# Substitutions in a minibinder against the regulator Hpr

A tryptophan, flanked by a histidine and a glutamine on its helix, marks the binding site on the marR-type helix-turn-helix domain of Hpr, a transcriptional regulator from Bacillus licheniformis. Both helices of a 74-residue minibinder meet at its ring. Every complex described here is modelled, and every binding outcome is a prediction from those models rather than a measurement.

Target sequence: ALLFSQRMAQLSKALWKSIEKDWQQWIKPYDLNINEHHILWIAYQLNGASISEIAKFGVMHVSTAFNFSKKLEERGYLEFSKKLNDKRNTYIQLTPKGEEVFLKILESYDPTRNAVLKGAQPLHQLYGKFPEIVEMMSIIRHIYG

Starting binder sequence: SDKDDIKEILKFLLGIVMMQETEVLAAKIIIKKHDLGLSKKEKDKIIAILDKRQKKLKKLMKEIVKMKDEVDNN

Folding the sequences together gives this model.
Amino acid sequence: ALLFSQRMAQLSKALWKSIEKDWQQWIKPYDLNINEHHILWIAYQLNGASISEIAKFGVMHVSTAFNFSKKLEERGYLEFSKKLNDKRNTYIQLTPKGEEVFLKILESYDPTRNAVLKGAQPLHQLYGKFPEIVEMMSIIRHIYG
Amino acid sequence: SDKDDIKEILKFLLGIVMMQETEVLAAKIIIKKHDLGLSKKEKDKIIAILDKRQKKLKKLMKEIVKMKDEVDNN
């Protein structure tokens, strides 16, 4: 269990670096970094989100989520609001301009350049079948559940 | 540490789910905006399949975040 977890973490880290590189190349023409794009993505998918939700879903520190959200606001892509009865909840929504750019980025996505599948083939030969997402979640729950 | 290892795995899984959701969203846009020679009935059927997949992926995304919170609290 410990050796399996350690091996999976090492593989996951390597595969994520490959995903991150492809992701950055995909969004580069729009002058966005991956954290900024994740903020737009999360705000779109959740139809608005708190900074806390952005940090959780985007796997970033709360300060990072806030700072990049401020930069996106300055570019006109999102706006901040607060709920009237809770000043601790900072909430963002995409502006029409932000939604337009997000959808334009989606139209440029090329699934045939999936580096994870290309990079995972040698790993499958060395380590066998890579577990599906649900199998990985089940294994983790058994270890830490 | 074991917690750090599990968090790296969960980060990767979340990234994969987001990529799959991105593919679903992109497919929906292509079907709606481009003339692929599909009837309205065919488009509606494909969109319904994509909507169902999107719901499943969103549920997985939320479960992964919940698992990450549980690791942080242990």

That tryptophan is target W41. Each round makes substitutions in the parent, meaning the best binder so far, and compares the variant with it.

1. Problem: Binder M67 lies against target M137, I140 and R141, while K55, also on the binder's second helix, has no lasting partner. What does K55E/M67L do? Solution: Predicted affinity is about the same, and the parent stays. The leucine keeps M137 and R141 but misses I140, and E55 finds no steady contact. Leucine seems an adequate hydrophobic stand-in, and the charge reversal probably falls outside the interface.

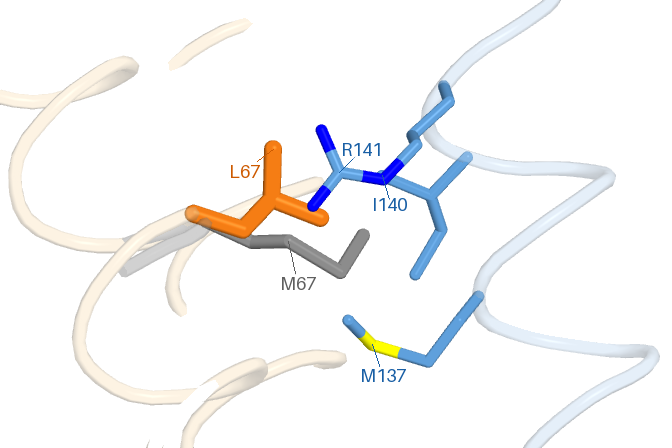
M67L is shown near target M137, I140 and R141, with the old side chain gray, the new one orange and target residues blue. Dashes in these pictures mark polar contacts in a single prediction; some don't hold up in repeat predictions, and the text doesn't count them.

2. Problem: Binder V65, on the second helix, rests on target K56 and F57. How does V65L, one carbon larger, fare? Solution: It is predicted to diminish binding and is dropped. Leucine touches the same two residues, but binder L14 loses target F57, among other changes. The extra bulk may disturb neighbouring packing without earning a new partner.

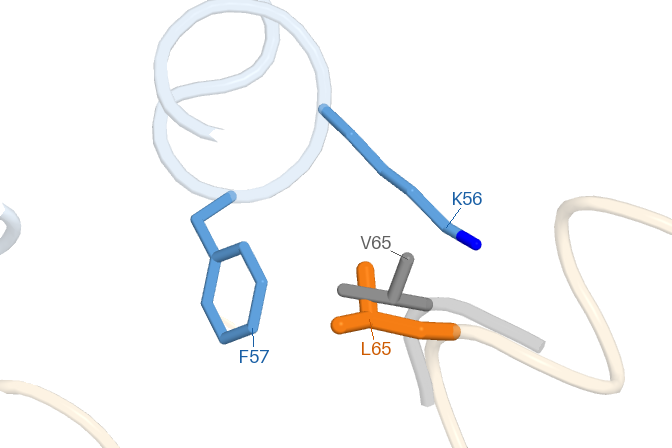
V65L is shown beside target K56 and F57.

3. Problem: Binder E21 touches target W41 and hydrogen-bonds to Q45, and binder L60 meets target M137. What follows from E21N/L60Y? Solution: Predicted affinity hardly moves, so the parent is retained. Asparagine preserves both of glutamate's interactions, suggesting that a hydrogen-bonding group can serve here without a charge. The tyrosine adds target V134, though losses elsewhere, including the salt bridge from binder E70 to target R141, may offset that.

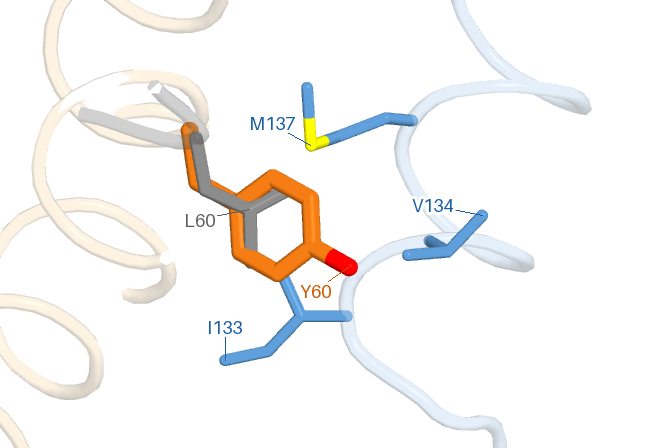
L60Y is shown with target I133, V134 and M137.

4. Problem: Binder I6, early in the first helix, nestles against target I140 and Y144, and binder L60 contacts target M137. What happens with I6W/L60W? Solution: Predicted affinity is lower, and the pair is discarded. The binder shifts on the target, with its W6 trading both old partners for target S5 and its W60 only grazing target K129. The large indole rings probably do not fit the original arrangement, but neither can be blamed alone.

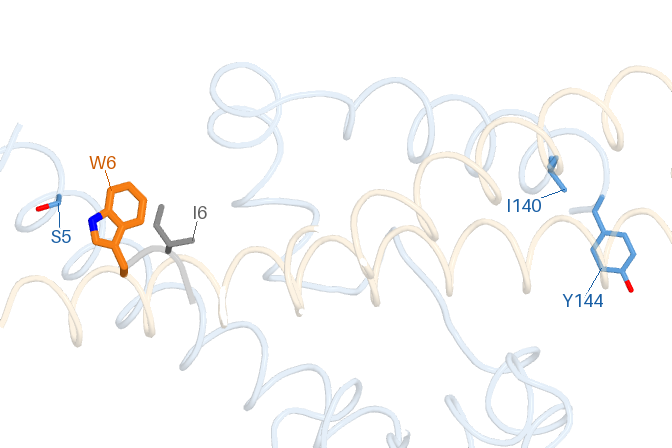
I6W is shown with target S5, I140 and Y144.

5. Problem: Binder D5 touches target A9, while binder E63 contacts target M137 and forms a salt bridge with R141. What is the effect of D5Y/E63Y? Solution: The pair is predicted to diminish binding, and the parent stands. Y5 keeps A9 and adds target K13, while Y63 keeps M137 and now hydrogen-bonds to R141. Losing the charge pairing may contribute, as may looser packing in the first helix, where binder L14, I16 and V17 each lose a partner.

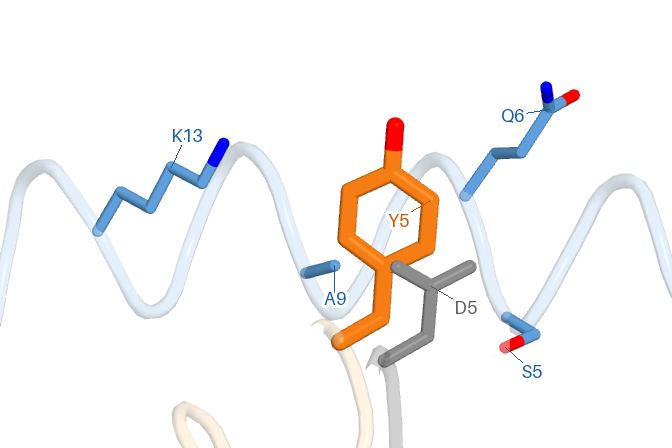
D5Y is shown near target S5, Q6, A9 and K13.

6. Problem: Along the second helix, binder E63 engages target M137 and R141, and binder V65 covers target K56 and F57. Where does E63L/V65S lead? Solution: Predicted affinity is far lower, and the variant is rejected. The binder cannot be placed reliably, so there are no new contacts to read. Plausibly, removing a salt bridge while putting a small polar group against a phenyl ring undermines the helix at two points.

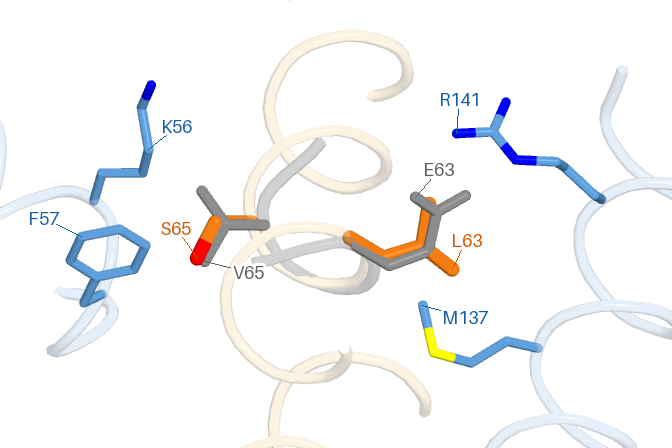
The V65S and E63L sites are shown with target K56, F57, M137 and R141.

7. Problem: Binder M18 sits among the rings of target W23, H38 and W41, and binder I6 meets target I140 and Y144. How does I6E/M18F compare? Solution: Its predicted affinity is lower, so the parent remains. F18 keeps all three rings and adds target W26, and E6 retains both neighbours. A carboxylate beside hydrophobic side chains may be costly, or rigid phenylalanine may fit less well than flexible methionine. Reaching more residues does not ensure a better fit.

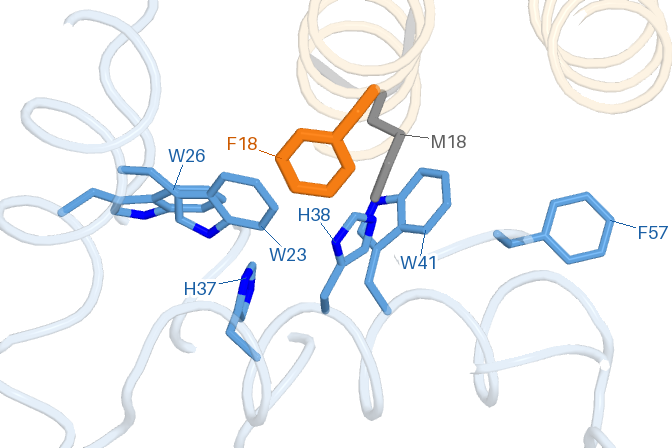
M18F is shown among target W23, W26, H37, H38, W41 and F57.

8. Problem: Binder E8 lightly brushes target A9, S12 and K13, while binder M61 spans target W41 and F57. What comes of E8Q/M61F? Solution: These substitutions are predicted to diminish binding and are not kept. Q8 settles more closely on its neighbours, but F61 touches only F57, which binder L14 now loses. Methionine's flexibility may be what lets it reach both rings, although the two changes are not tested apart.

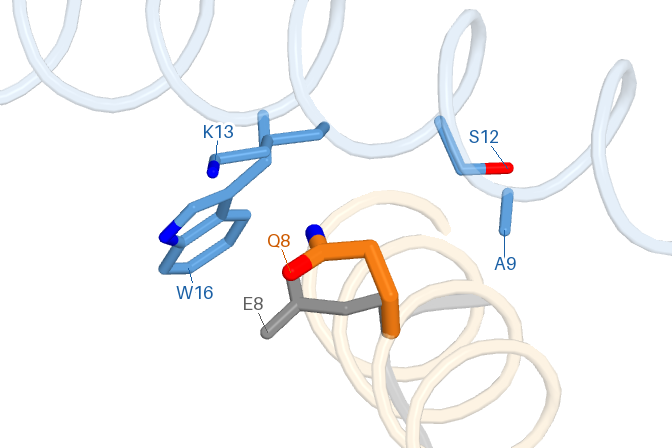
E8Q is shown beside target A9, S12, K13 and W16.

9. Problem: On the first helix, binder I16 contacts target I19 and I133, and binder I29 contacts target L106 and E107. What does I16Y/I29V bring? Solution: It is predicted to boost binding and becomes the parent. Both positions keep their partners, while binder F12 gains target W16 and binder L25 moves from target Y44 to W41 and Q45. Tyrosine may fill its hydrophobic space more fully, or the smaller valine may let the helix settle. The credit belongs to the pair.

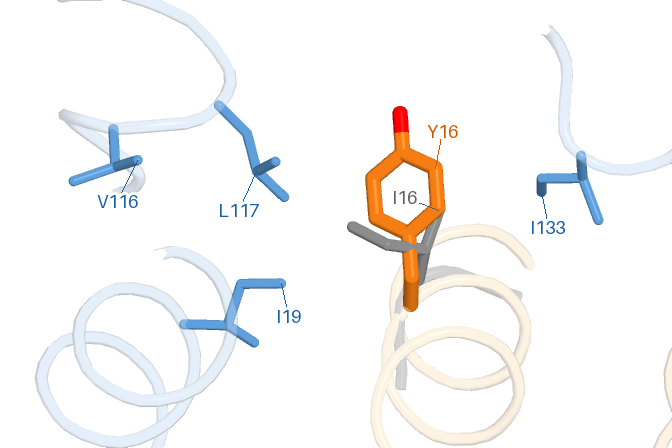
I16Y is shown with target I19, V116, L117 and I133.

10. Problem: In this parent, binder D5 lies along target S5, Q6 and A9, and binder E63 just reaches target M137. What should we expect of D5A/E63F? Solution: Predicted affinity is lower, and the parent holds. The alanine retains only target S5, while F63 presses against M137. Shortening position 5 may sacrifice useful contact. Since E63 has no salt bridge in this parent, a broken bridge cannot explain every setback involving that position.

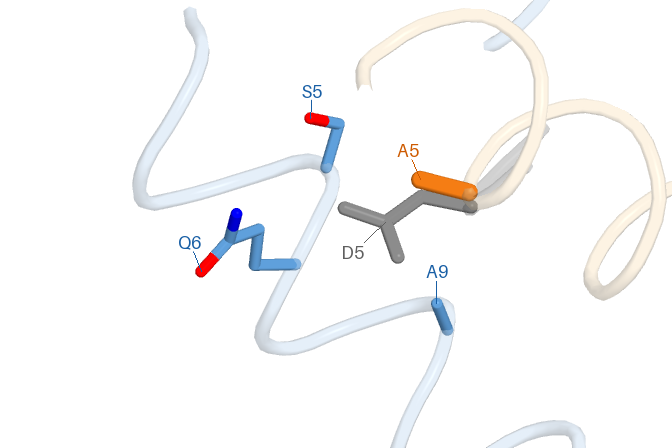
D5A is shown beside target S5, Q6 and A9.

11. Problem: Binder K33, at the end of the first helix, forms a salt bridge with target E107. Does K33R, which keeps the charge, change anything? Solution: Predicted affinity is slightly higher, and R33 is carried forward. Arginine pairs with both target E100 and E107 and leans on L103. Its longer reach and broad guanidinium group probably let it serve two carboxylates at once.

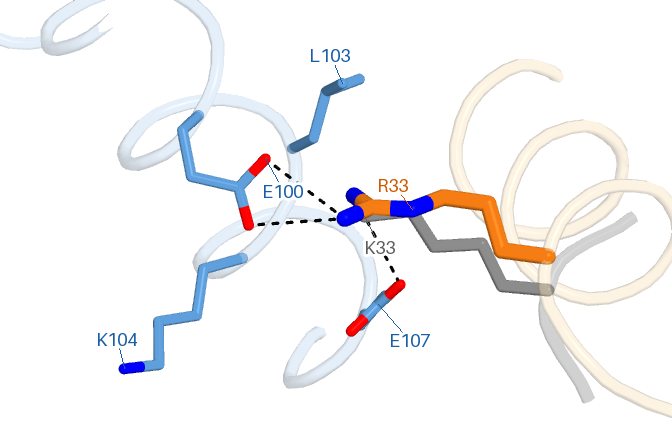
K33R is shown with target E100, L103, K104 and E107.

12. Problem: Binder Y16 now touches target V116, L117 and I133, and binder M19 touches target W23 and L117. What if Y16A/M19F moves the aromatic ring one helical turn along? Solution: The change is predicted to diminish binding and is set aside. The binder repositions, its A16 scarcely reaches target I19, and its F19 meets target W23, Y109 and V116. Alanine likely leaves a gap that the new ring cannot make up for, though F19 could itself be disruptive.

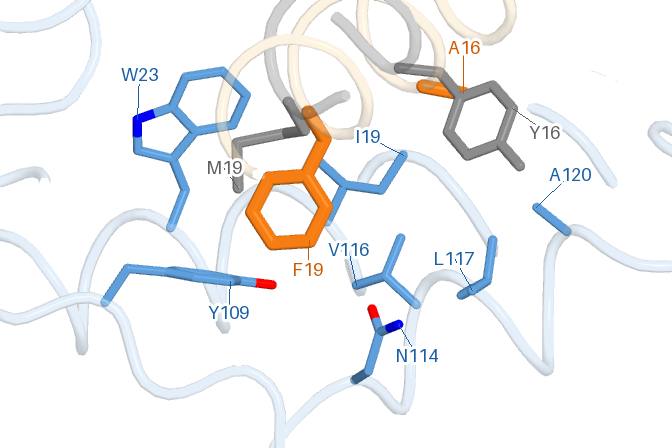
M19F and Y16A are shown among target I19, W23, Y109, N114, V116, L117 and A120.

13. Problem: Binder V17 rests on target I133, and binder K58 makes only glancing contact with target Q45. How does V17T/K58F turn out? Solution: Predicted affinity is higher, making this the new parent. F58 lies against target Q45, L46 and F57, and binder K62 regains F57, while T17 only skims I133. Covering a largely nonpolar patch with a ring is a likely reason, but no variant separates that effect from the threonine's.

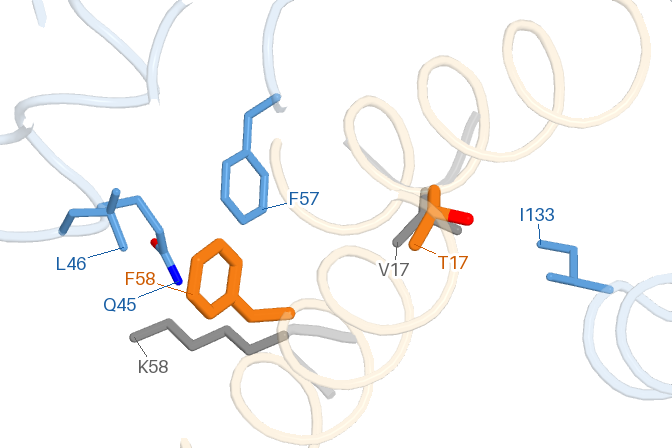
K58F and V17T are shown with target Q45, L46, F57 and I133.

14. Problem: Binder R33 bridges target E100 and E107 and touches L103, whereas binder K45, on the second helix, has no steady partner. What results from R33K/K45E? Solution: Predicted affinity is essentially unchanged, and the parent is kept. Lysine holds only E107, and E45 makes no lasting contact. Arginine's advantage, slight in round 11, may be too small to show here, or K45E may offset its loss.

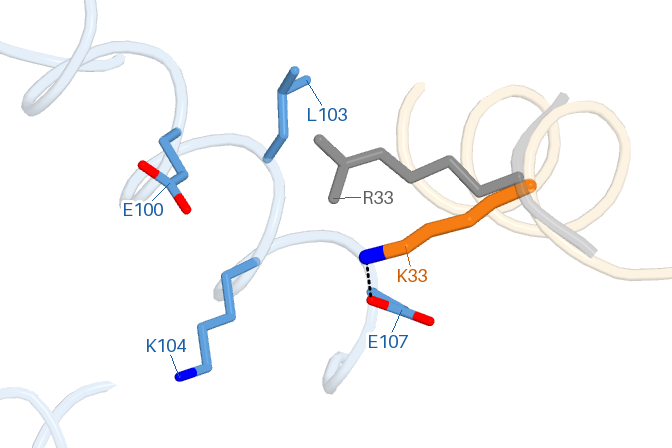
R33K is shown with target E100, L103, K104 and E107.

The best design overall comes from round 13. It carries I16Y/V17T/I29V/K33R/K58F, its predicted affinity is far higher than the starting binder's, and its interface is modelled with confidence.

Final binder sequence: SDKDDIKEILKFLLGYTMMQETEVLAAKVIIKRHDLGLSKKEKDKIIAILDKRQKKLFKLMKEIVKMKDEVDNN

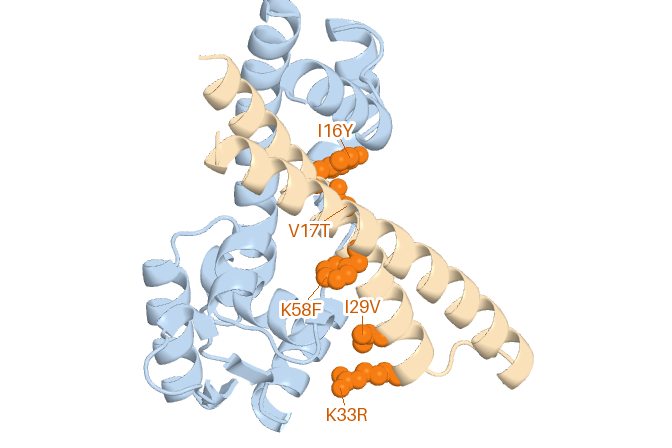
The whole final complex is shown with the target pale blue, the binder pale orange and the side chains that differ from the start as orange spheres.

What, then, does this target want from a binder? The predictions favor a long hydrophobic face with polar partners at its edges. On the first helix, they favor aromatic residues at binder positions 12 and 16, with F12 against target L15, W16, I19 and F130, and Y16 against target I19, V116, L117 and I133. Around target W41 they favor flexible methionines at binder 18 and 61, and at binder 21 a side chain that can hydrogen-bond to target Q45. Further along, valine suits binder 29, and a positive charge at binder 33 meets the target's glutamates, with arginine at best slightly ahead.

On the second helix, the predictions favor phenylalanine at binder 58 and compact valine at 65, both against target F57, with methionine or leucine at binder 67 beside target M137. They disfavor leucine at binder 65, and variants with tryptophan or glutamate at 6, alanine at 16, phenylalanine at 18, 19 or 61, or both acids at 5 and 63 replaced. E63L/V65S is the clearest combination to avoid. Binder F12 is never varied and most substitutions come in pairs, so these preferences are firmer for combinations than for single residues.